A nanobody against a fungal SMP domain-containing protein

The surface this nanobody covered was built from several helices and their adjoining loops, with nonpolar patches flanked by charged side chains. It belongs to an SMP domain-containing protein from Sordariomycetidae, and the sequence used may be just one domain. All structures and effects on binding described here were computed, not measured.

Target: MSTTEQQQLPSREELQQRAVEGHPITTDEVSKIAKTEAELTDGRGPIAGGVAATAQSLKAKQEHFIEVASEVSHKPVNEVTREDAAAVESAEARLLGHRPPKGSTAATIQSIADKNERLMSETKEES

Starting nanobody: QVQLQESGGGLVQAGGSLRLSCAASGNIFSIFPMGWYRQAPGKEREFVAAILGENLIDYADSVKGRFTISRDNAKNTVYLQMNSLKPEDTAVYYCASFLPYYWGQGTQVTVSS

Predicted structure:
């Protein structure tokens, strides 16, 4: 239909912003992007470094972050470790493209882990 | 884009209670932290409480035992129940979600002696 609303791909920046704002990039959205990109390239399919590849990469980073964070979120709070915080930090940094700041998921888990470590140190001194 | 709206602030006597609410727009994953920060006049903004999912909750030492953070997953809303309020709790309280990128406009809490 209308050529005034040309089929357009989201920008890589728009996709990144959505991903870091916690809006899921879905399989259906990736498929629609790939189809649109293929139509714009005369049916050659997705291209390396293209918008579809970016969307797939961000989707994978979101899913990995959610998986790692979800595993930690189900632990009893007193069992959260610095290793848990490091794993979440790695996944979150890959999604963000930079080190997670204060207030982030990783920072929250790190704070809890540090408190647990202080309690563990007190227990070790008794034994 | 996520938008955060705080409510529930006001003037209260020392020893009193208030409940703050923060409603987030849009669909967001419950595993992303939501939390509360506060800023008193002339001071830096400081951490108050955060909740990640349903079970991982962290509090600043200054509010532990007096404040309770909770989350309503269905409404995408986070609450801060503030009990045993002290004049030192007087501040603008900000809701935050997903890194410090998203801050609410703030709601004033004033605790009179």

Numbering is sequential along each chain, with no antibody scheme. Initially, the binder's CDR1 lay against target G22, P24, F65, I66, S104 and T105. CDR2 covered target V72, S73, V77 and the helix running from T105 to K115, while CDR3 reached target E21 and L96. Each round mutated the binder and compared the result with the incumbent, the best design so far.

In round 1, L56F/Y59W/P100E was predicted to destabilize the complex severely. CDR2's L56 had rested against target V72, S73 and V77, the Y59 backbone had hydrogen-bonded to target K115, and CDR3's P100 had no regular partner. The variant could not be placed reliably, so the damage could not be traced.

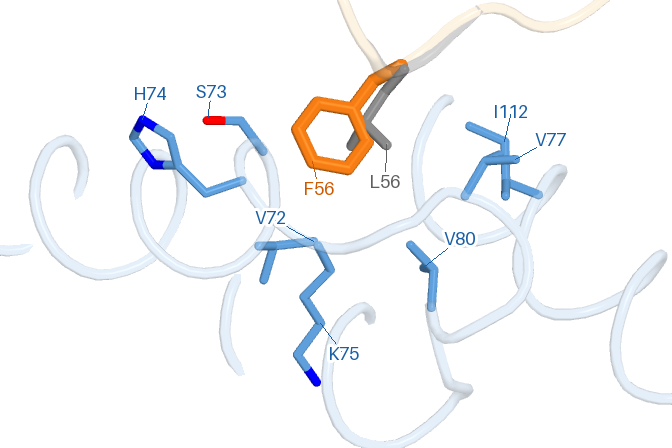
L56F near target V72, S73 and V77, overlaid on the earlier pose, with the old side chain gray, the new one orange and target residues blue. Throughout, dashed lines are the polar contacts of just the one model drawn; the discussion ignores those that don't recur across predictions.

Round 2 tried L52H alone, which the model made far less likely to bind. This CDR2 leucine had lain against target T105 and I109, and the variant had no dependable pose. A rigid, polar imidazole probably fitted poorly against those methyl-bearing side chains.

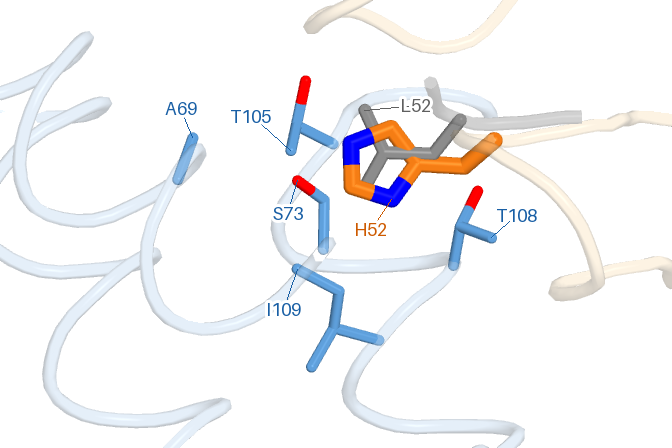
L52H beside target T105, T108 and I109.

L56N, in round 3, brought a large predicted destabilization and left the binding mode uncertain. Asparagine is close to leucine in size, but its amide would gain little from target V72 and V77, which suggests that this patch needed a nonpolar partner.

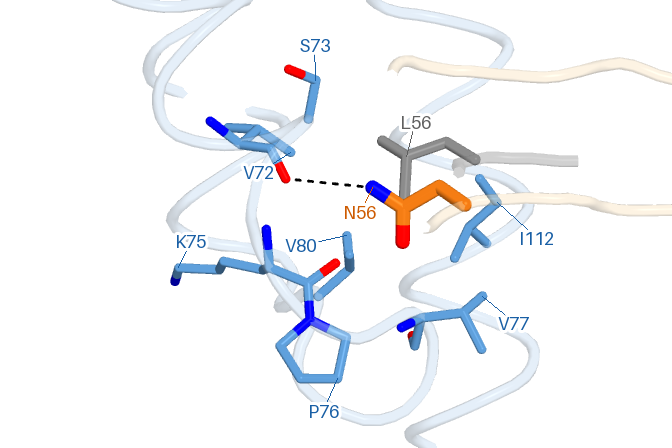
L56N beside target V72, S73 and V77.

With F32K/P33Q/P100V in round 4, binding became less likely by the model. In CDR1, F32 had covered target G22 and F65, and P33 had met target S104 and T105. Trading both rings for flexible polar chains may have cost nonpolar contact, but no trustworthy pose emerged, and P100 changed too.

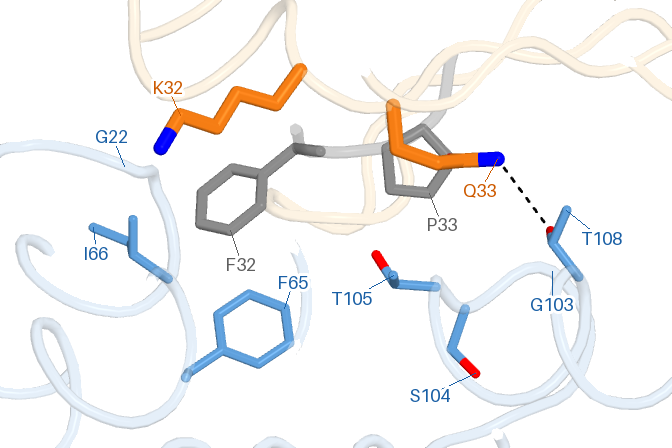
F32K and P33Q near target G22, F65, S104 and T105.

Round 5 combined P33H/L56T/P100L and was predicted to destabilize the complex greatly. The model found no convincing placement. Threonine may have been too short and polar for the target's V72 and V77, although histidine could also have crowded the target's S104 and T105.

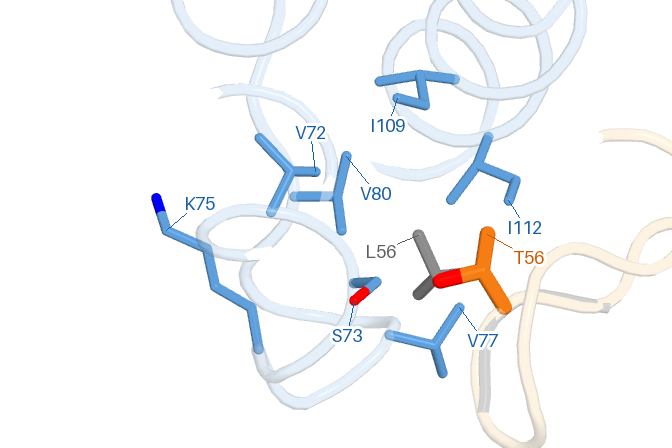
L56T near target V72, S73 and V77, overlaid on the earlier pose.

Y59H/P100M/Y102K, in round 6, was less likely to bind, by the model. CDR3's Y102 had both leaned on target E21 and hydrogen-bonded to it. Lysine might seem a natural partner for glutamate, but it lacks the ring's flat surface. With the pose unresolved and Y59 and P100 also replaced, that explanation remained tentative.

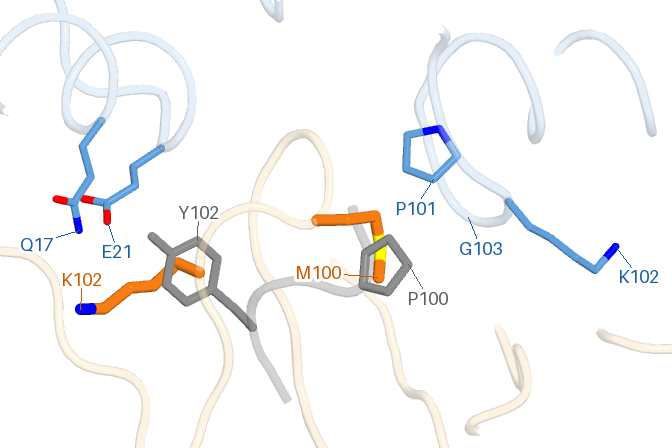
P100M and Y102K near target Q17, E21 and G103.

Round 7 introduced L56I/F98L/Y102E, and predicted stability fell sharply. CDR3's F98 had no lasting contact to lose. Glutamate at 102 could have repelled target E21, and isoleucine changed the shape offered to target V72 and V77, but no reliable pose supported either idea.

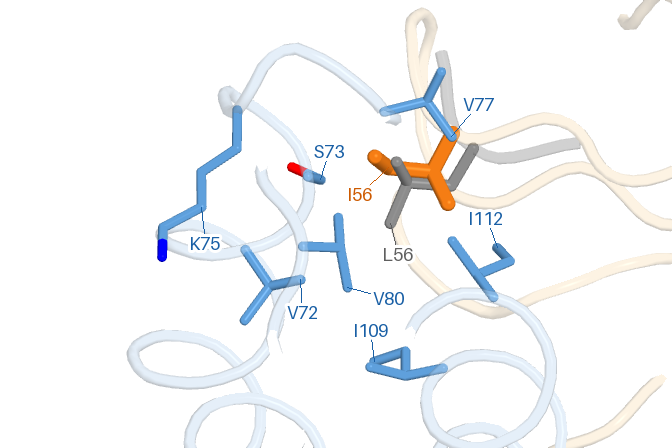
L56I beside target V72, S73 and V77.

In round 8, L52V was predicted to stabilize the complex and became the incumbent. The shorter side chain settled against target T108 in place of T105 and I109. Meanwhile, binder L56 picked up target I109, and binder I31 reached target S70. A smaller nonpolar residue apparently let its neighbours seat more closely.

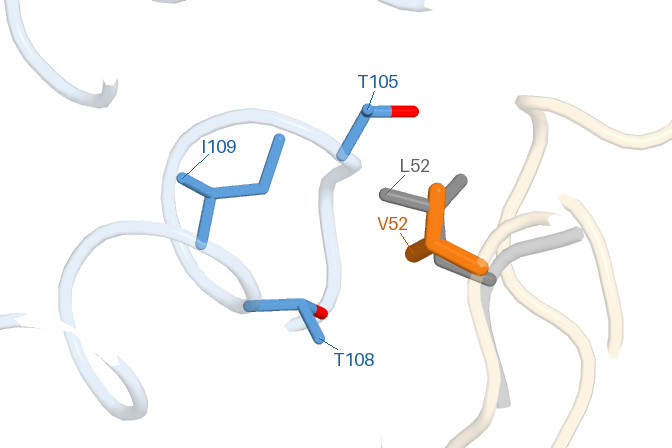
L52V beside target T105, T108 and I109.

Round 9 tested F29S/F32S/L99A, which the model rated much less likely to bind. CDR1's F29 had spanned target G22, P24, Q62 and I66, whereas S29 held no consistent contact. S32 gave up target G22 and F65 and only brushed T105. A99, replacing a leucine that was by then unengaged, grazed target V20 and E92. Binder Y102 also lost target E21, so removing both rings may have loosened that whole edge.

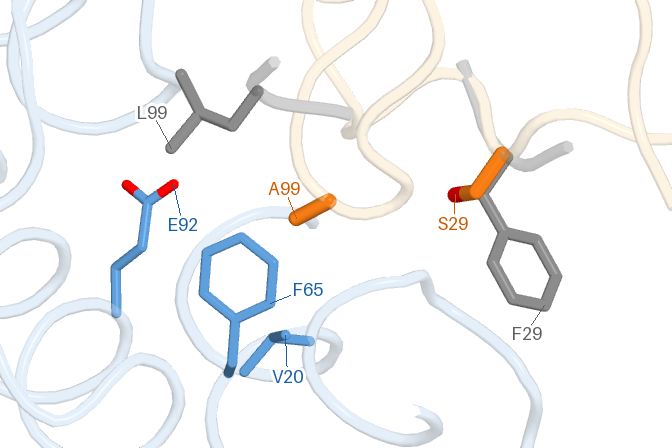
F29S and L99A near target V20, F65 and E92, with the old binder overlaid on the new pose.

For V52A/I57T/Y102K in round 10, the prediction was strong destabilization, with no settled pose. Alanine may have been too small to keep valine's contact with target T108, and the tyrosine facing target E21 was gone again. CDR2's I57 had only skimmed target V77 and I112.

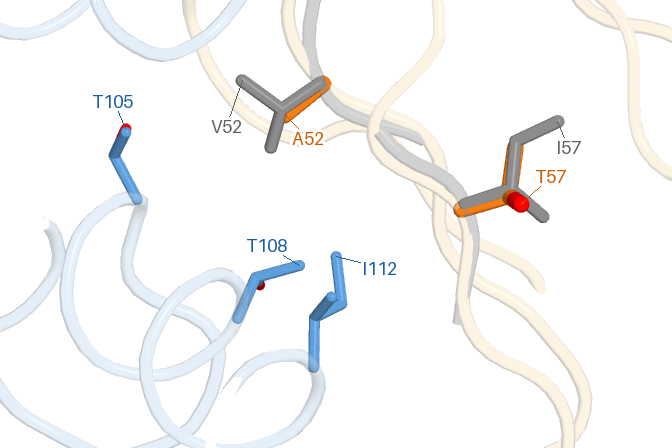
V52A and I57T near target T105, T108 and I112, overlaid on the earlier pose.

Round 11's F29Y/L56A/I57K also left binding far less likely in the model, and the pose was indeterminate. Tyrosine kept a ring at 29, but alanine could hardly span target V72, S73, V77 and I109 as leucine had. The lysine also brought charge near a nonpolar patch.

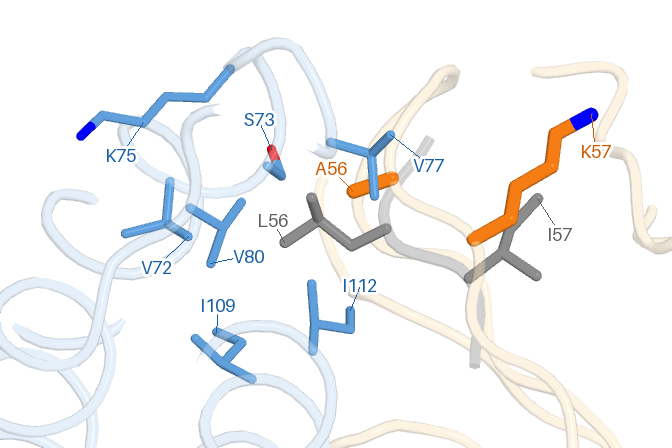
L56A and I57K near target V72, V77, I109 and I112.

N55Y/L56I/Y59K, in round 12, was predicted to destabilize the complex substantially. I56 touched target S73 and I112 but lost V72, V77 and I109, suggesting that branching nearer the backbone spoiled the fit. Y55 was as peripheral as the asparagine it replaced. K59 lost the backbone hydrogen bond to target K115, perhaps because the like charges repelled.

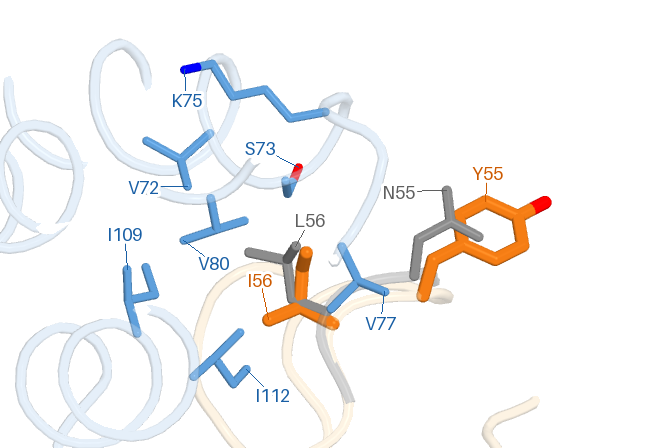
L56I and N55Y near target V72, S73, V77 and I112.

Round 13 brought F32Y/N55R/L99G, which was more likely to bind by the model, and all three were carried forward. Y32 kept the aromatic contact with target G22 and F65. Where N55 had only grazed target S73 and V77, the longer arginine hydrogen-bonded to the backbone of target H74. G99 formed a main-chain hydrogen bond with target G103, possibly helped by glycine's flexibility. Their separate contributions were unknown.

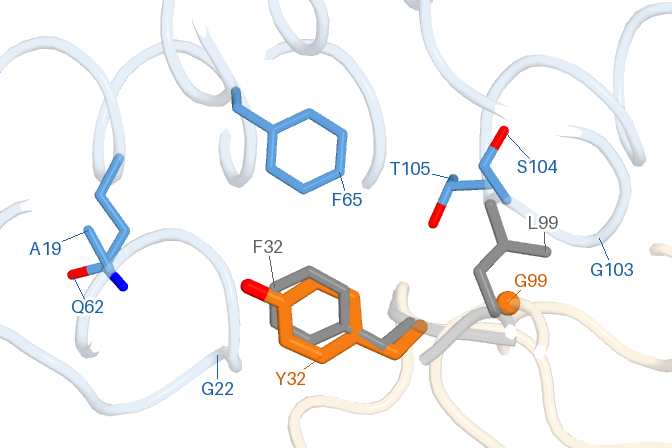
F32Y and L99G near target G22, F65 and G103.

In round 14, P33N/L56H produced a large predicted loss of stability. N33 kept target S104 and T105 and hydrogen-bonded to the G103 backbone, while H56 bonded to the target's V72 backbone but left V77. Elsewhere, the binder's I31 and R55 lost their hydrogen bonds to target T105 and H74, D58 slipped off target I112, and binder K64 approached the like-charged target K115. The new polar bonds seemingly did not repay that rearrangement.

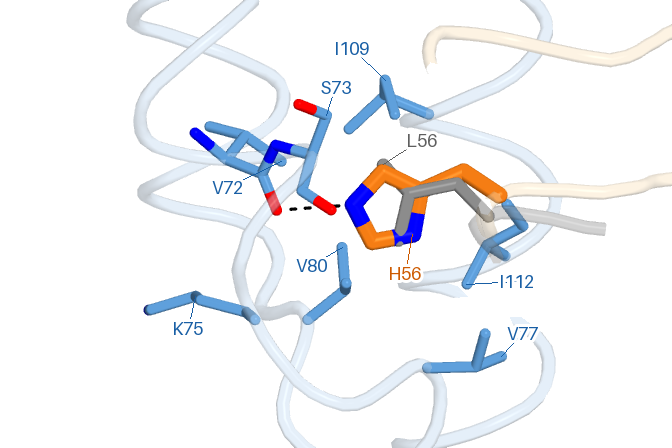
L56H beside target V72, S73, I109 and I112.

P33A/I57T, in round 15, was predicted to stabilize the complex and became the new incumbent. Unlike proline, alanine has a backbone NH, which plausibly explained the new hydrogen bond from its main chain to target T105. T57 stayed as marginal as isoleucine. Binder V52 gained target T105 and P100 gained target E21, while F98 moved from target E21 to G103 and G99 lost its bond there. The contacts pointed to A33, though it was never tested alone.

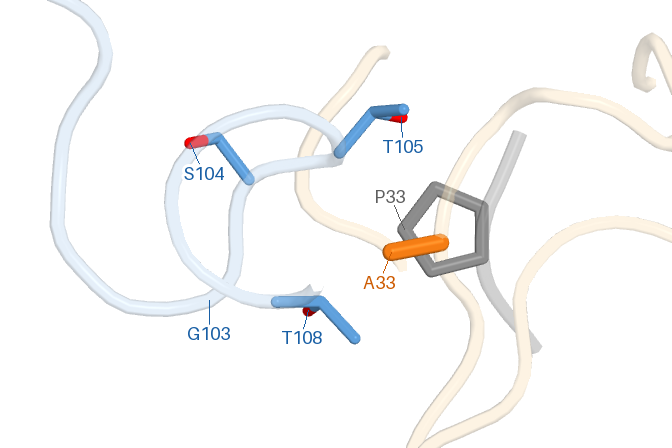
P33A beside target G103, S104, T105 and T108.

Round 16 tried L56Y/P100Y, and the modelled likelihood of binding dropped steeply. L56 had been nestled among target V72, S73, V77 and V80, with P100 against target E21. Either ring may have been too bulky, and the variant could not be positioned with any certainty.

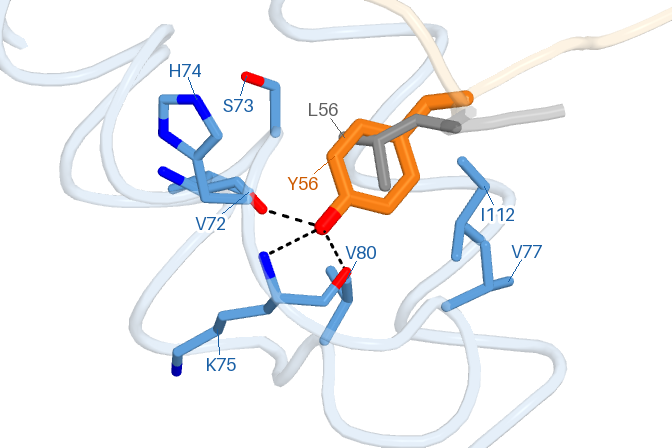
L56Y near target V72, S73, V77 and V80.

L56S on its own, in round 17, was predicted to be strongly destabilizing and gave no credible pose. A small polar serine would leave the target's three valines poorly covered, in keeping with the asparagine result.

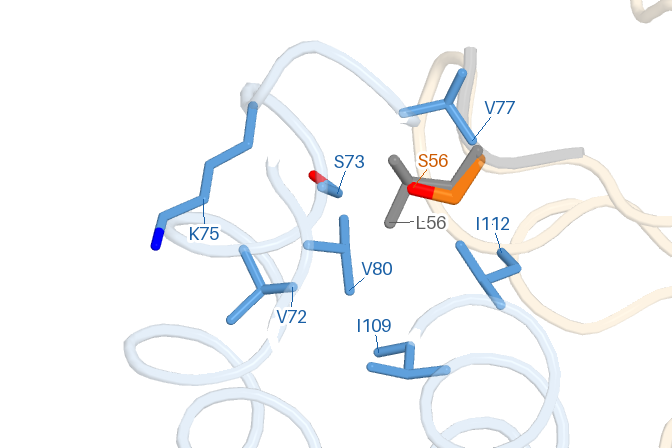
L56S near target V72, V77 and V80, overlaid on the earlier pose.

In round 18, F29N/F98P/Y101S made binding more likely by the model and was adopted. N29 gave up the ring's contact with target P24, kept I66 and formed a main-chain hydrogen bond with G22. In CDR3, P98 left target G103 and only brushed V20 and E21, S101 lost the tyrosine's contact with target P101, and binder P100 left E21. Binder L56 also lost target V80. However, binder V2 met target E21, the N27 backbone bonded to target H23, and Y32 bonded to the target's A19 backbone. Shedding three rings may have let CDR1 approach more closely.

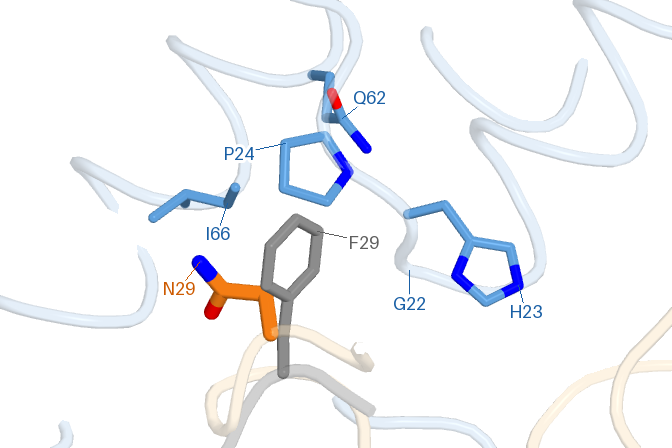
F29N beside target G22, H23, P24 and I66.

Round 19 tested D58N/P98L, with a large predicted destabilization. CDR2's D58 had formed a salt bridge with target K115, hydrogen-bonded to S111 and touched I112. Neutral N58 kept S111 and met T108, but lost the salt bridge and I112. L98 contacted target G103 and binder P100 regained E21, while the recent contacts of binder V2, N27 and N29 with target E21, H23 and G22 disappeared. Either mutation could have been responsible.

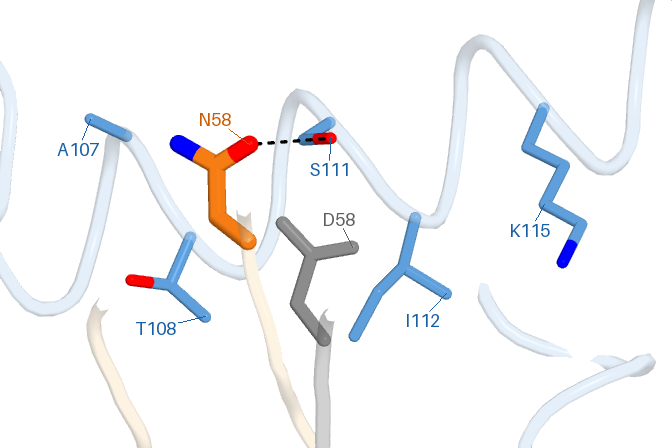
D58N beside target T108, S111, I112 and K115.

The best design overall came from round 18 and carried F29N/F32Y/P33A/L52V/N55R/I57T/F98P/L99G/Y101S. By the model it was far more likely to bind than the start, and its interface was predicted with confidence.

Final nanobody: QVQLQESGGGLVQAGGSLRLSCAASGNINSIYAMGWYRQAPGKEREFVAAIVGERLTDYADSVKGRFTISRDNAKNTVYLQMNSLKPEDTAVYYCASPGPSYWGQGTQVTVSS

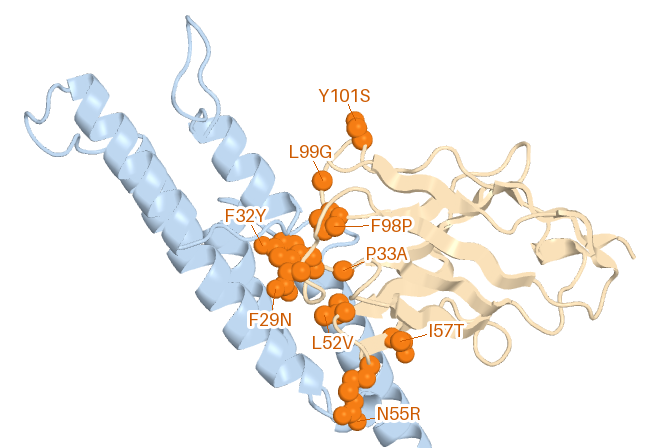
The final complex, with the target pale blue, the binder pale orange and side chains that differ from the start shown as orange spheres.

For this target, the predictions favor leucine at binder position 56, against target V72, S73, V77 and I109. Every variant replacing it fared much worse, although only asparagine and serine were tested alone. At 52 they favor a compact nonpolar valine facing target T105 and T108, and argue against histidine. Nearby, the preferred arrangement has an acidic D58 paired with target K115, the Y59 backbone bonded to that same lysine, and a long R55 reaching the target's H74 backbone.

In CDR1, they favor an aromatic residue at 32, where the final tyrosine covered target V20 to G22, F65, I66 and L95 and hydrogen-bonded to A19 and Q62. Beside it, I31 supplied nonpolar contact with target F65, I66, A69 and S70. Binder N27, N29 and A33 contributed backbone hydrogen bonds, so a ring was dispensable at 29 and a small residue appeared to suit 33. In CDR3, the model favors Y102 against target Q17 and E21, with small residues tolerated at 98, 99 and 101. Charged replacements at 102, loss of the ring at 32 and loss of the charge at 58 all look best avoided, though each was seen only alongside other mutations.